# Reading a nanobody–lysozyme interface through its mutations

The target is a lysozyme from Alphaproteobacteria: MASRRAKLAIASAATAVTLATTALIQPWEGLVTSSHWDRYAKIWDICYGETRVDGKPVRPGMSFPPVECKAMLSRRVMADYYVPLTRCIAGFADKPKSWQAVAISTSYNVGVGAICKSTAAELGRQGRYRESCEAFTRFNRAGGQIVEGLKRRREDGDAQRIGERELCLEGL

The starting nanobody, numbered sequentially along its chain, is: QLQLVESGGGLVQAGGSLRLSCTASGSVLYAGWFRQGPGKEREFVAVIRWGDGSTDYVDSVKGRFTISRDNAKNTLYLQMNSLKSEDTAVYYCAAQVARFSDVFYWGKGTRVTVSS

The predicted pose of the binder on its target:
Amino acid sequence: MASRRAKLAIASAATAVTLATTALIQPWEGLVTSSHWDRYAKIWDICYGETRVDGKPVRPGMSFPPVECKAMLSRRVMADYYVPLTRCIAGFADKPKSWQAVAISTSYNVGVGAICKSTAAELGRQGRYRESCEAFTRFNRAGGQIVEGLKRRREDGDAQRIGERELCLEGL
Amino acid sequence: QLQLVESGGGLVQAGGSLRLSCTASGSVLYAGWFRQGPGKEREFVAVIRWGDGSTDYVDSVKGRFTISRDNAKNTLYLQMNSLKSEDTAVYYCAAQVARFSDVFYWGKGTRVTVSS
């Protein structure tokens, strides 16, 4: 299926990190510019889900403008997701940009270790990218049941947000 | 419906160690441990952000307890060292699956008894 919004996003982003952050992570995670207390998890977060800034826990009363939140996300995605993925997936940086971006975005949710050992990563190592794009969608469950919001993010998105599979396939 | 199954509770002497486990039946954003001592309200113990492994703890357990997770097994752990009698409680695994959600999932609990 052709996706004009996915084609535009791929063409507009110079790197896989930029593509992952701008097209997937930022829209799906949402932004809060002032520290937010999660009364259930008992933790402060800020920006695109940061629980630490400069190695220190987020505190009440912290705030950052959107431009700093975006810069923070990009640095963390590069250091904590892109770089480790290049170490566990041989030739990661040479694979399709859209595939790299979806591996990054999914690992932001489930952890790099989960992606490194996944069927999606193994298919990617073999150059079977269309099958790999489909395999990334399996990270959509809680309680053995599909969580509808995770399903939309993993697959074809919604009216406003590009889905991970949608983006992955379009760049092949 | 996310399911959380705890294990590893038991009886231990003060100064001893236990490791609790909690297997989740699906993806989580935050996972953590809470405890309820006899005659007390349930209190927060520790939390981990699943994606990046960032943690936080209640002050009374810092340096003694370590929360961790294993992505491959979808399992949360609490390593409890230097146990004290005041650590006696039912320990509950808990999780949240989405940011800004007011839905929080709970396990049935595992009992830890620390004898003097």

All structures and binding outcomes here are computed, and none has been measured.

## 1. G51M

Binder G51 only grazes target Y81 and the stretch from S107 to G111. What happens if it becomes a methionine?

The variant is predicted to bind far more weakly, so the starting design remains the template, the best design so far on which each mutation is made. No reliable bound arrangement emerges. Glycine has no side chain, and the nearby target surface probably leaves too little room for a long one.

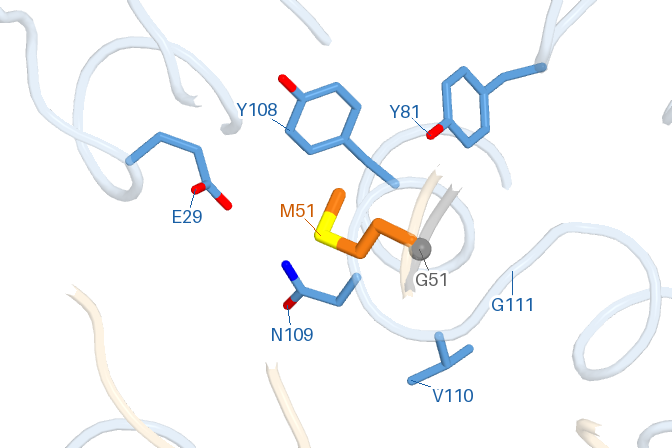
G51M is overlaid on the template's pose, with the old residue gray, the new one orange and target residues including Y81, Y108 and V110 blue. The close-ups each come from a single predicted structure, whose polar contacts are dashed; the discussion ignores those that don't recur across predictions.

## 2. Y30T

Binder Y30 rests against target A41, I43 and T51 and hydrogen-bonds to D45. How does threonine, which also carries a hydroxyl, compare?

This mutation is expected to hurt badly and is dropped. The complex can no longer be modelled with confidence. Threonine is likely too short to cover the same surface or deliver its hydroxyl to target D45.

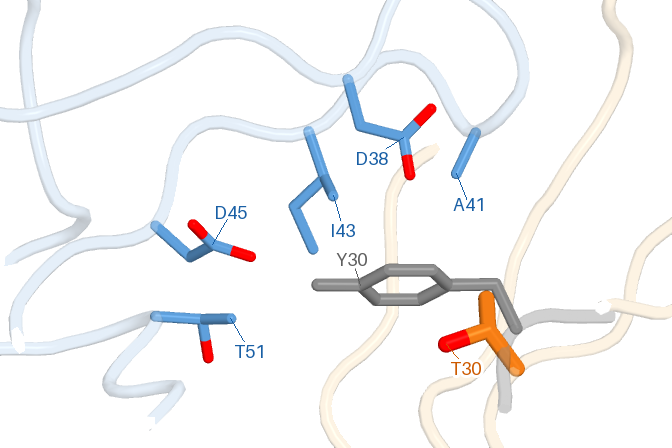
Y30T is shown with target A41, I43, D45 and T51.

## 3. Y30R

The same tyrosine's hydrogen-bond partner, target D45, is negatively charged. What does a positive arginine do at binder position 30?

Predicted binding is much weaker, and Y30 stays. With the binder's placement uncertain, there is no evidence of a new salt bridge. Both replacements suggest that this site prefers a flat ring with a polar tip, which neither a hydroxyl nor a charge can imitate alone.

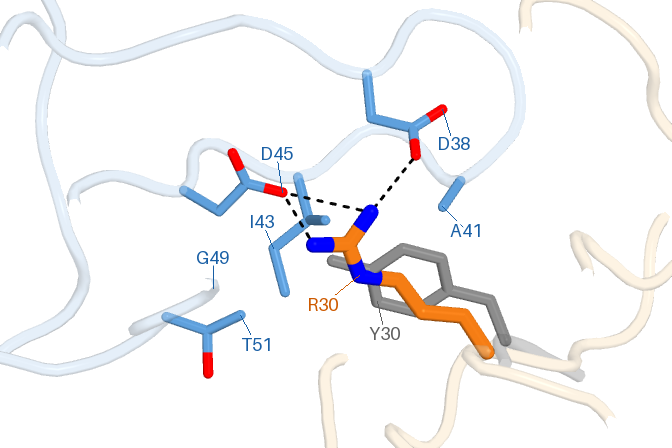
Y30R appears among target D38, I43, D45 and T51.

## 4. S27V

Binder S27 meets target R141 through a hydrogen bond between their backbones. Does it matter if the serine becomes valine?

The variant is predicted to bind more tightly and becomes the template. V27 keeps the backbone bond and nestles against target V110, F139 and L150. Elsewhere, binder S54 gains a hydrogen bond to target T51, while binder L2 loses touch with target G143. The likely benefit is that valine covers a hydrophobic patch that this design otherwise leaves largely unused.

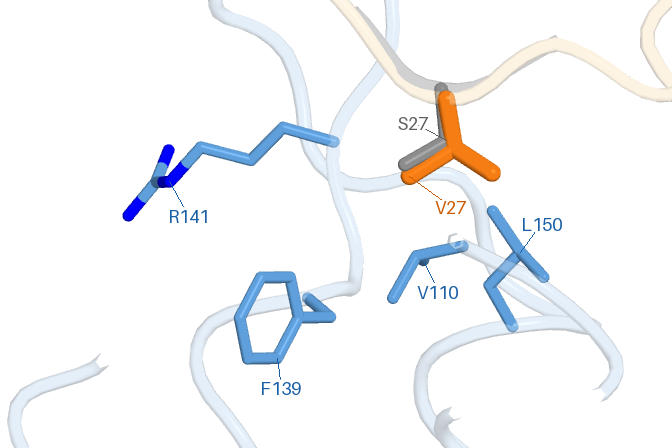
S27V is drawn beside target V110, F139, R141 and L150.

## 5. R99A

Binder R99 hydrogen-bonds to the backbone of target E29, G30 and C47, forms a salt bridge with D45 and lies against Y48 and G49. How does the design fare with alanine here?

It is predicted to bind far more weakly, so the template keeps R99. No dependable pose is found. A methyl group supplies neither charge nor hydrogen bonds, so the mutation presumably removes a polar anchor.

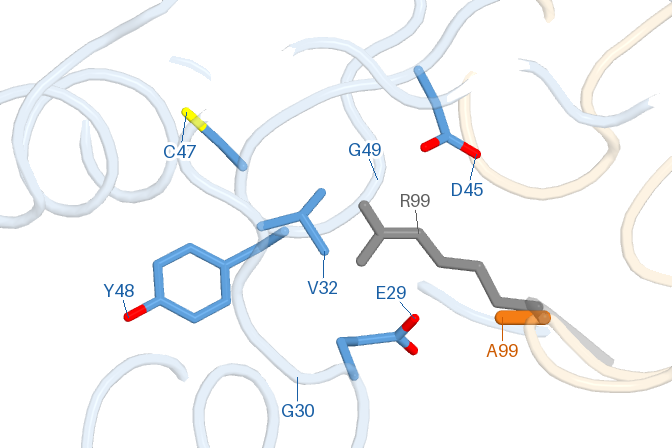
R99A is superimposed on the template's pose near target E29, G30, D45 and C47.

## 6. A98L

Binder A98 makes no lasting contact with the target. What comes of extending it to leucine?

The mutation is expected to help, and it joins S27V in the template. L98 reaches target V147 and L150, and neighboring binder V97 now touches target L150 too. Binder N71 trades contact with target A114 for a hydrogen bond to the G113 backbone, and some packing at target G49 and G143 is lost. Leucine probably spans a gap that alanine cannot, burying nonpolar surface on both sides.

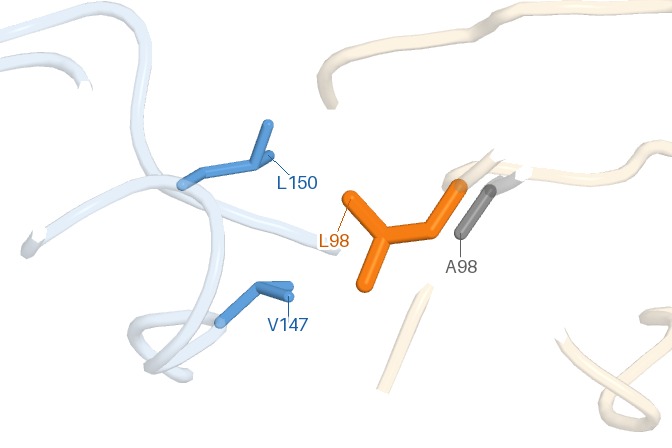
A98L is shown with target V147 and L150.

## 7. D102L

Binder D102 leans on target Y40 and hydrogen-bonds to it through its own backbone. How does leucine do beside that aromatic residue?

Much weaker binding is predicted, and the template is unchanged. The variant has no trustworthy pose, so contacts cannot explain the result. Aspartate may suit a partly water-exposed position, or it may help shape the binder's loop.

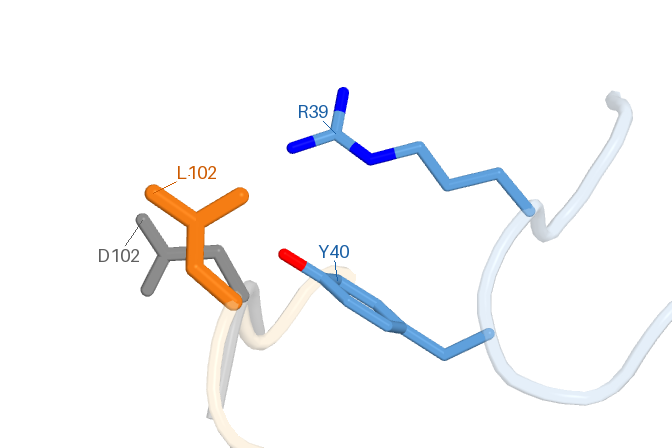
D102L appears next to target R39 and Y40.

## 8. V27S

Binder V27 touches target V110, F139 and L150 and shares a backbone hydrogen bond with R141. With binder L98 now present, what does a return to serine do?

Predicted binding is about the same, and the template retains V27. Serine gives up the valine's contacts and instead hydrogen-bonds to the backbone of target F139, while binder S25 loses its backbone bond to target G143. The new bond may compensate, or valine may matter less now that binder V97 and L98 also cover target L150. A mutation's value can depend on the sequence around it.

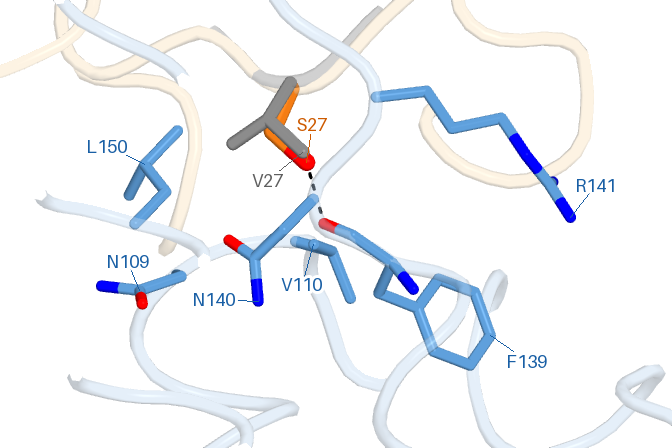
V27S is drawn with target V110, F139, R141 and L150.

## 9. G51N

In the current template, the backbone of binder G51 hydrogen-bonds to target Y81. What if asparagine adds a polar side chain?

This is expected to hurt, so glycine stays. N51 keeps the backbone bond, touches target Y81 and Y108, and adds hydrogen bonds to Y81 and the Y108 backbone. Binder N71 also gains a bond to the target's V110 backbone. However, binder R49, W50 and S54 lose their packing against target Y108, V110 and R52, respectively. Making room for the side chain seems to cost the surrounding loop more than the new contacts repay.

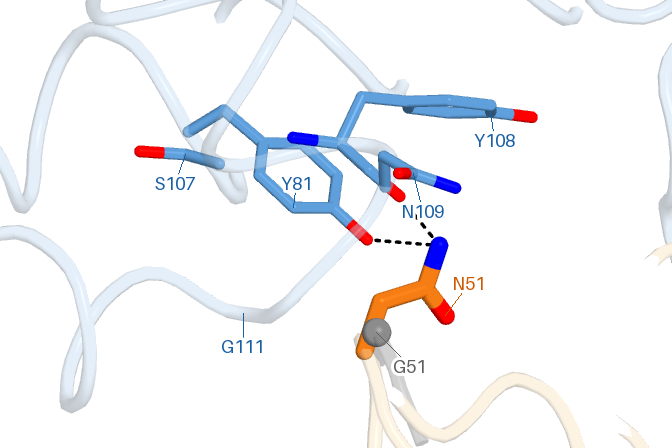
G51N is shown among target Y81, S107, Y108 and N109.

## 10. R99P

Binder R99 still pairs with target D45 and bonds to the backbone of target E29, G30 and C47. What is the effect of a rigid proline in its place?

The variant is predicted to bind much more weakly and is set aside. How it would sit on the target is unclear. Proline can stiffen a loop, but it donates no hydrogen bonds and has no charge, so it likely shares alanine's shortcomings.

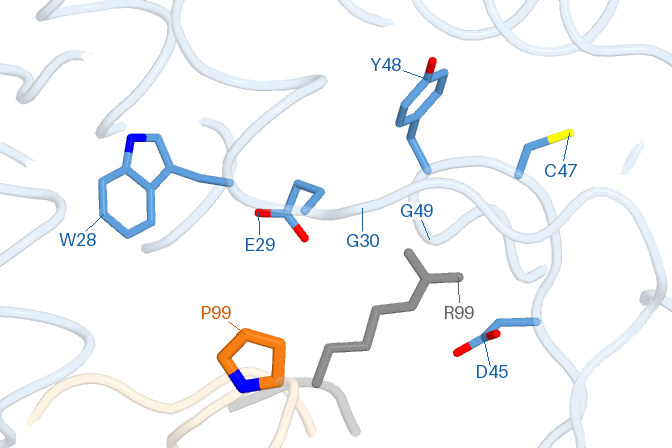
R99P is laid over the template's pose beside target E29, G30, D45 and C47.

## 11. R99D

Binder R99 offers a positive charge to target D45 and hydrogen bonds to the nearby backbone. What follows if aspartate reverses that charge?

The swap is expected to hurt severely, and arginine is kept. No convincing complex is predicted. In the original pose, aspartate would probably repel target D45 and have nothing to donate to the backbone carbonyls.

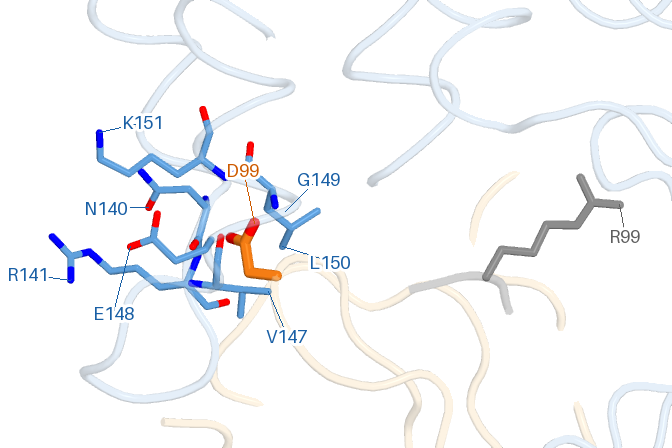
R99D is overlaid on the template's pose, with target N140, R141, V147 and L150 among the residues drawn.

## 12. Q96K

Binder Q96 hydrogen-bonds to target D38. How does lysine compare as a partner for this aspartate?

Tighter binding is predicted, and Q96K is carried forward. K96 forms a salt bridge with target D38 and lies against both D38 and Y40. Lysine plausibly suits the spot because its charged tip complements the acid while its hydrocarbon stem can rest on the aromatic ring.

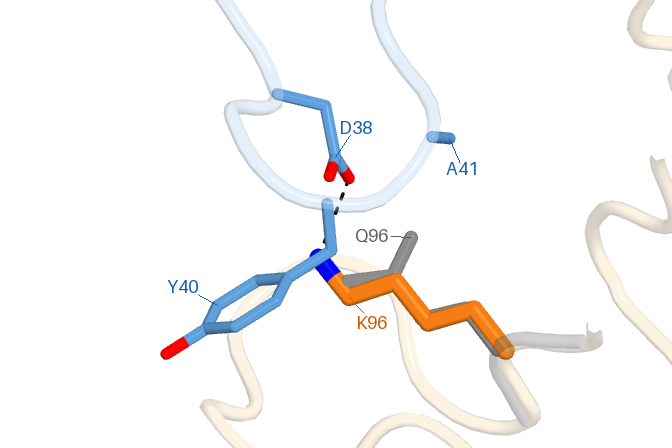
Q96K appears with target D38, Y40 and A41.

## 13. V47T

Binder V47 sits against target I43. Threonine has nearly the same shape, with a hydroxyl replacing a methyl, so does the exchange register?

The variant is predicted to bind more weakly, and V47 remains. T47 still touches target I43 and adds a hydrogen bond to the A41 backbone. Meanwhile, binder Q1 loses its backbone bond to target A142, and binder S54 parts from target R52. The new bond may not repay the cost of stripping water from a hydroxyl beside a hydrophobic residue.

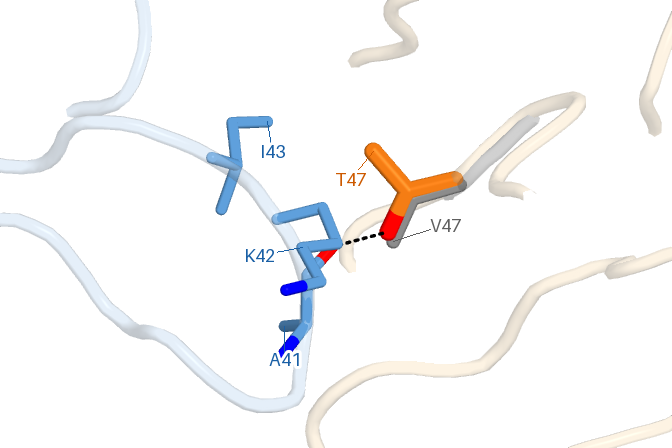
V47T is drawn beside target A41, K42 and I43.

## 14. G51Y

Binder G51 bonds to target Y81 through its backbone. What happens when it becomes a tyrosine, with a ring of its own?

The mutation is expected to hurt greatly and is not kept. The binder finds no well-defined position on the target. Crowding would fit all the replacements tried here, since compact asparagine costs less than the bulkier methionine and tyrosine.

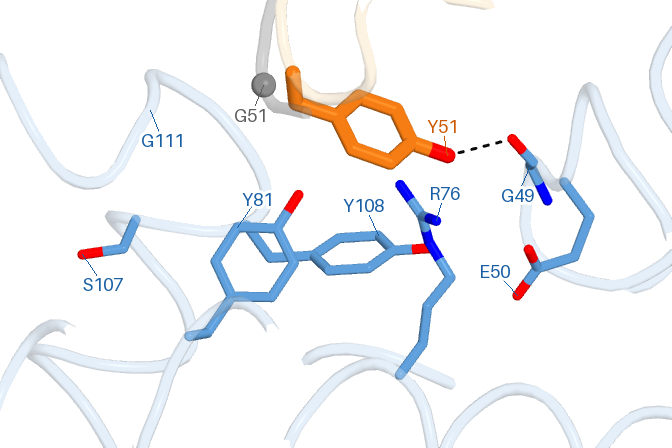
G51Y is shown with target R76, Y81, S107 and Y108.

## 15. D102I

Binder D102 contacts target Y40 through both packing and a backbone hydrogen bond. How does isoleucine fare there?

The design is predicted to bind more weakly, leaving D102 in the template. I102 still touches target Y40, but the hydrogen bond disappears, as does binder K96's contact with that ring. Both hydrophobic replacements may disturb the loop's fit around target Y40, although the contacts do not explain why isoleucine costs less than leucine.

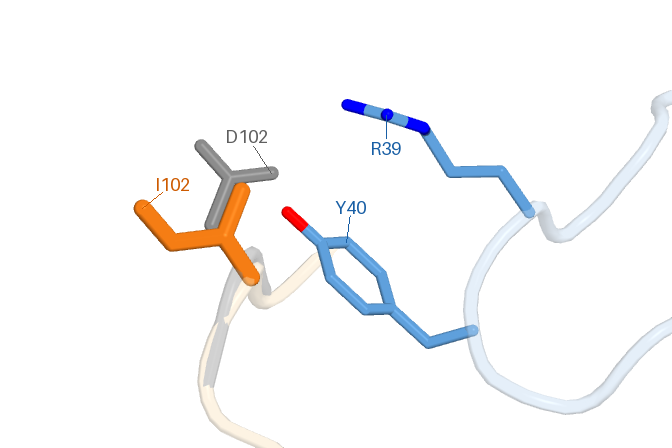
D102I is pictured near target R39 and Y40.

## 16. R49F

Binder R49 hydrogen-bonds to the backbone of target G49 and touches Y108, while lying close to the like-charged target R76. What does an uncharged phenylalanine do here?

Far weaker binding is predicted, so R49 stays. F49 loses those interactions and settles against target I43 and T51. Binder Y30 gives up target I43 and its bond to D45, engaging D38 instead. Binder F34 also picks up target Y40, and binder Q1 loses its bond to target A142. The new ring appears to displace binder Y30, which, with the arginine's lost contacts, likely outweighs any relief from repulsion.

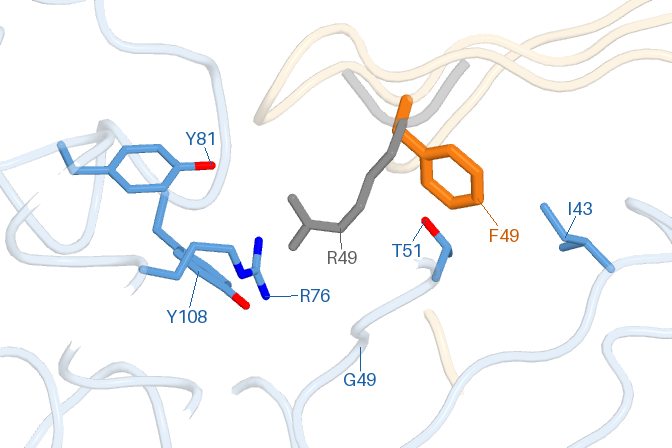
R49F appears among target I43, G49, T51, R76 and Y108.

## 17. R99I

Binder R99 ties into target D45 and the backbone of E29, G30 and C47. How does a branched, hydrophobic isoleucine serve in this position?

It is expected to hurt heavily, and the template stands. The bound arrangement is again unresolved. Small, rigid, acidic and hydrophobic replacements all fare similarly, suggesting that the site depends on arginine's reach, charge and hydrogen-bond donors.

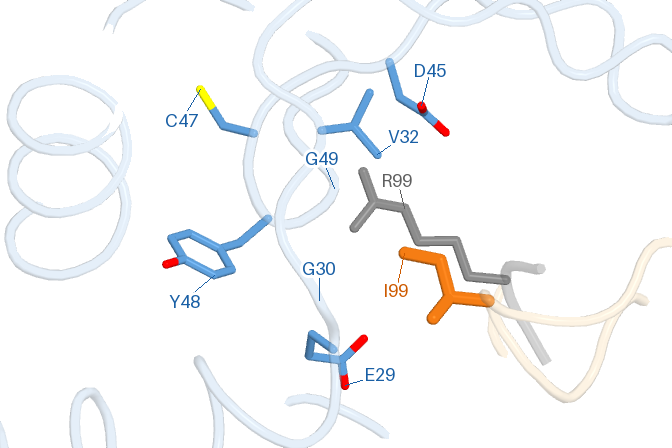
R99I is superimposed on the template's pose near target E29, G30, D45 and C47.

## What this target wants from a binder

The best design overall is S27V+Q96K+A98L, which has a confidently modelled interface and is predicted to bind far more tightly than the start.

Its sequence is: QLQLVESGGGLVQAGGSLRLSCTASGVVLYAGWFRQGPGKEREFVAVIRWGDGSTDYVDSVKGRFTISRDNAKNTLYLQMNSLKSEDTAVYYCAAKVLRFSDVFYWGKGTRVTVSS

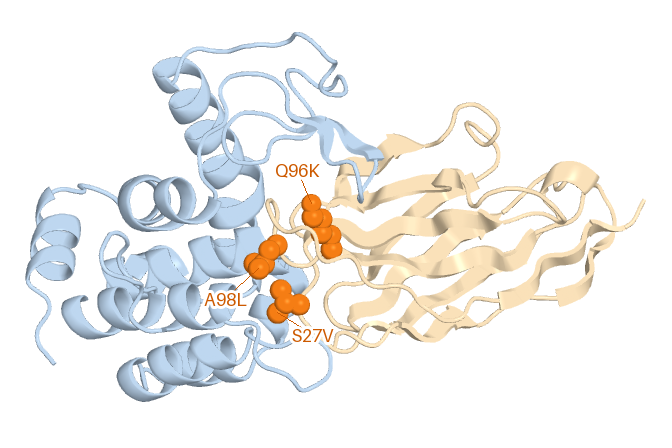
The final complex shows the target in pale blue and the binder in pale orange, with the S27V+Q96K+A98L side chains as orange spheres.

The predictions favor a polar core built around target D45. Binder position 99 calls for arginine, which pairs with that acid and bonds to the surrounding backbone. Position 30 calls for tyrosine, which reaches the same acid while covering target A41, I43 and T51. Lysine at binder position 96 complements target D38.

They also favor hydrophobic side chains facing the patch around target L150, particularly leucine at binder position 98. Valine at 27 is expected to help before that leucine is present, but is about level with serine afterwards. At binder position 47, valine suits target I43 better than threonine does.

The predictions argue against adding a side chain to binder G51, making D102 hydrophobic, or exchanging R49 for phenylalanine despite its like-charged neighbor. Extra hydrogen bonds are no guarantee either: G51N and V47T both add them, yet both lose contacts elsewhere and are predicted to bind more weakly.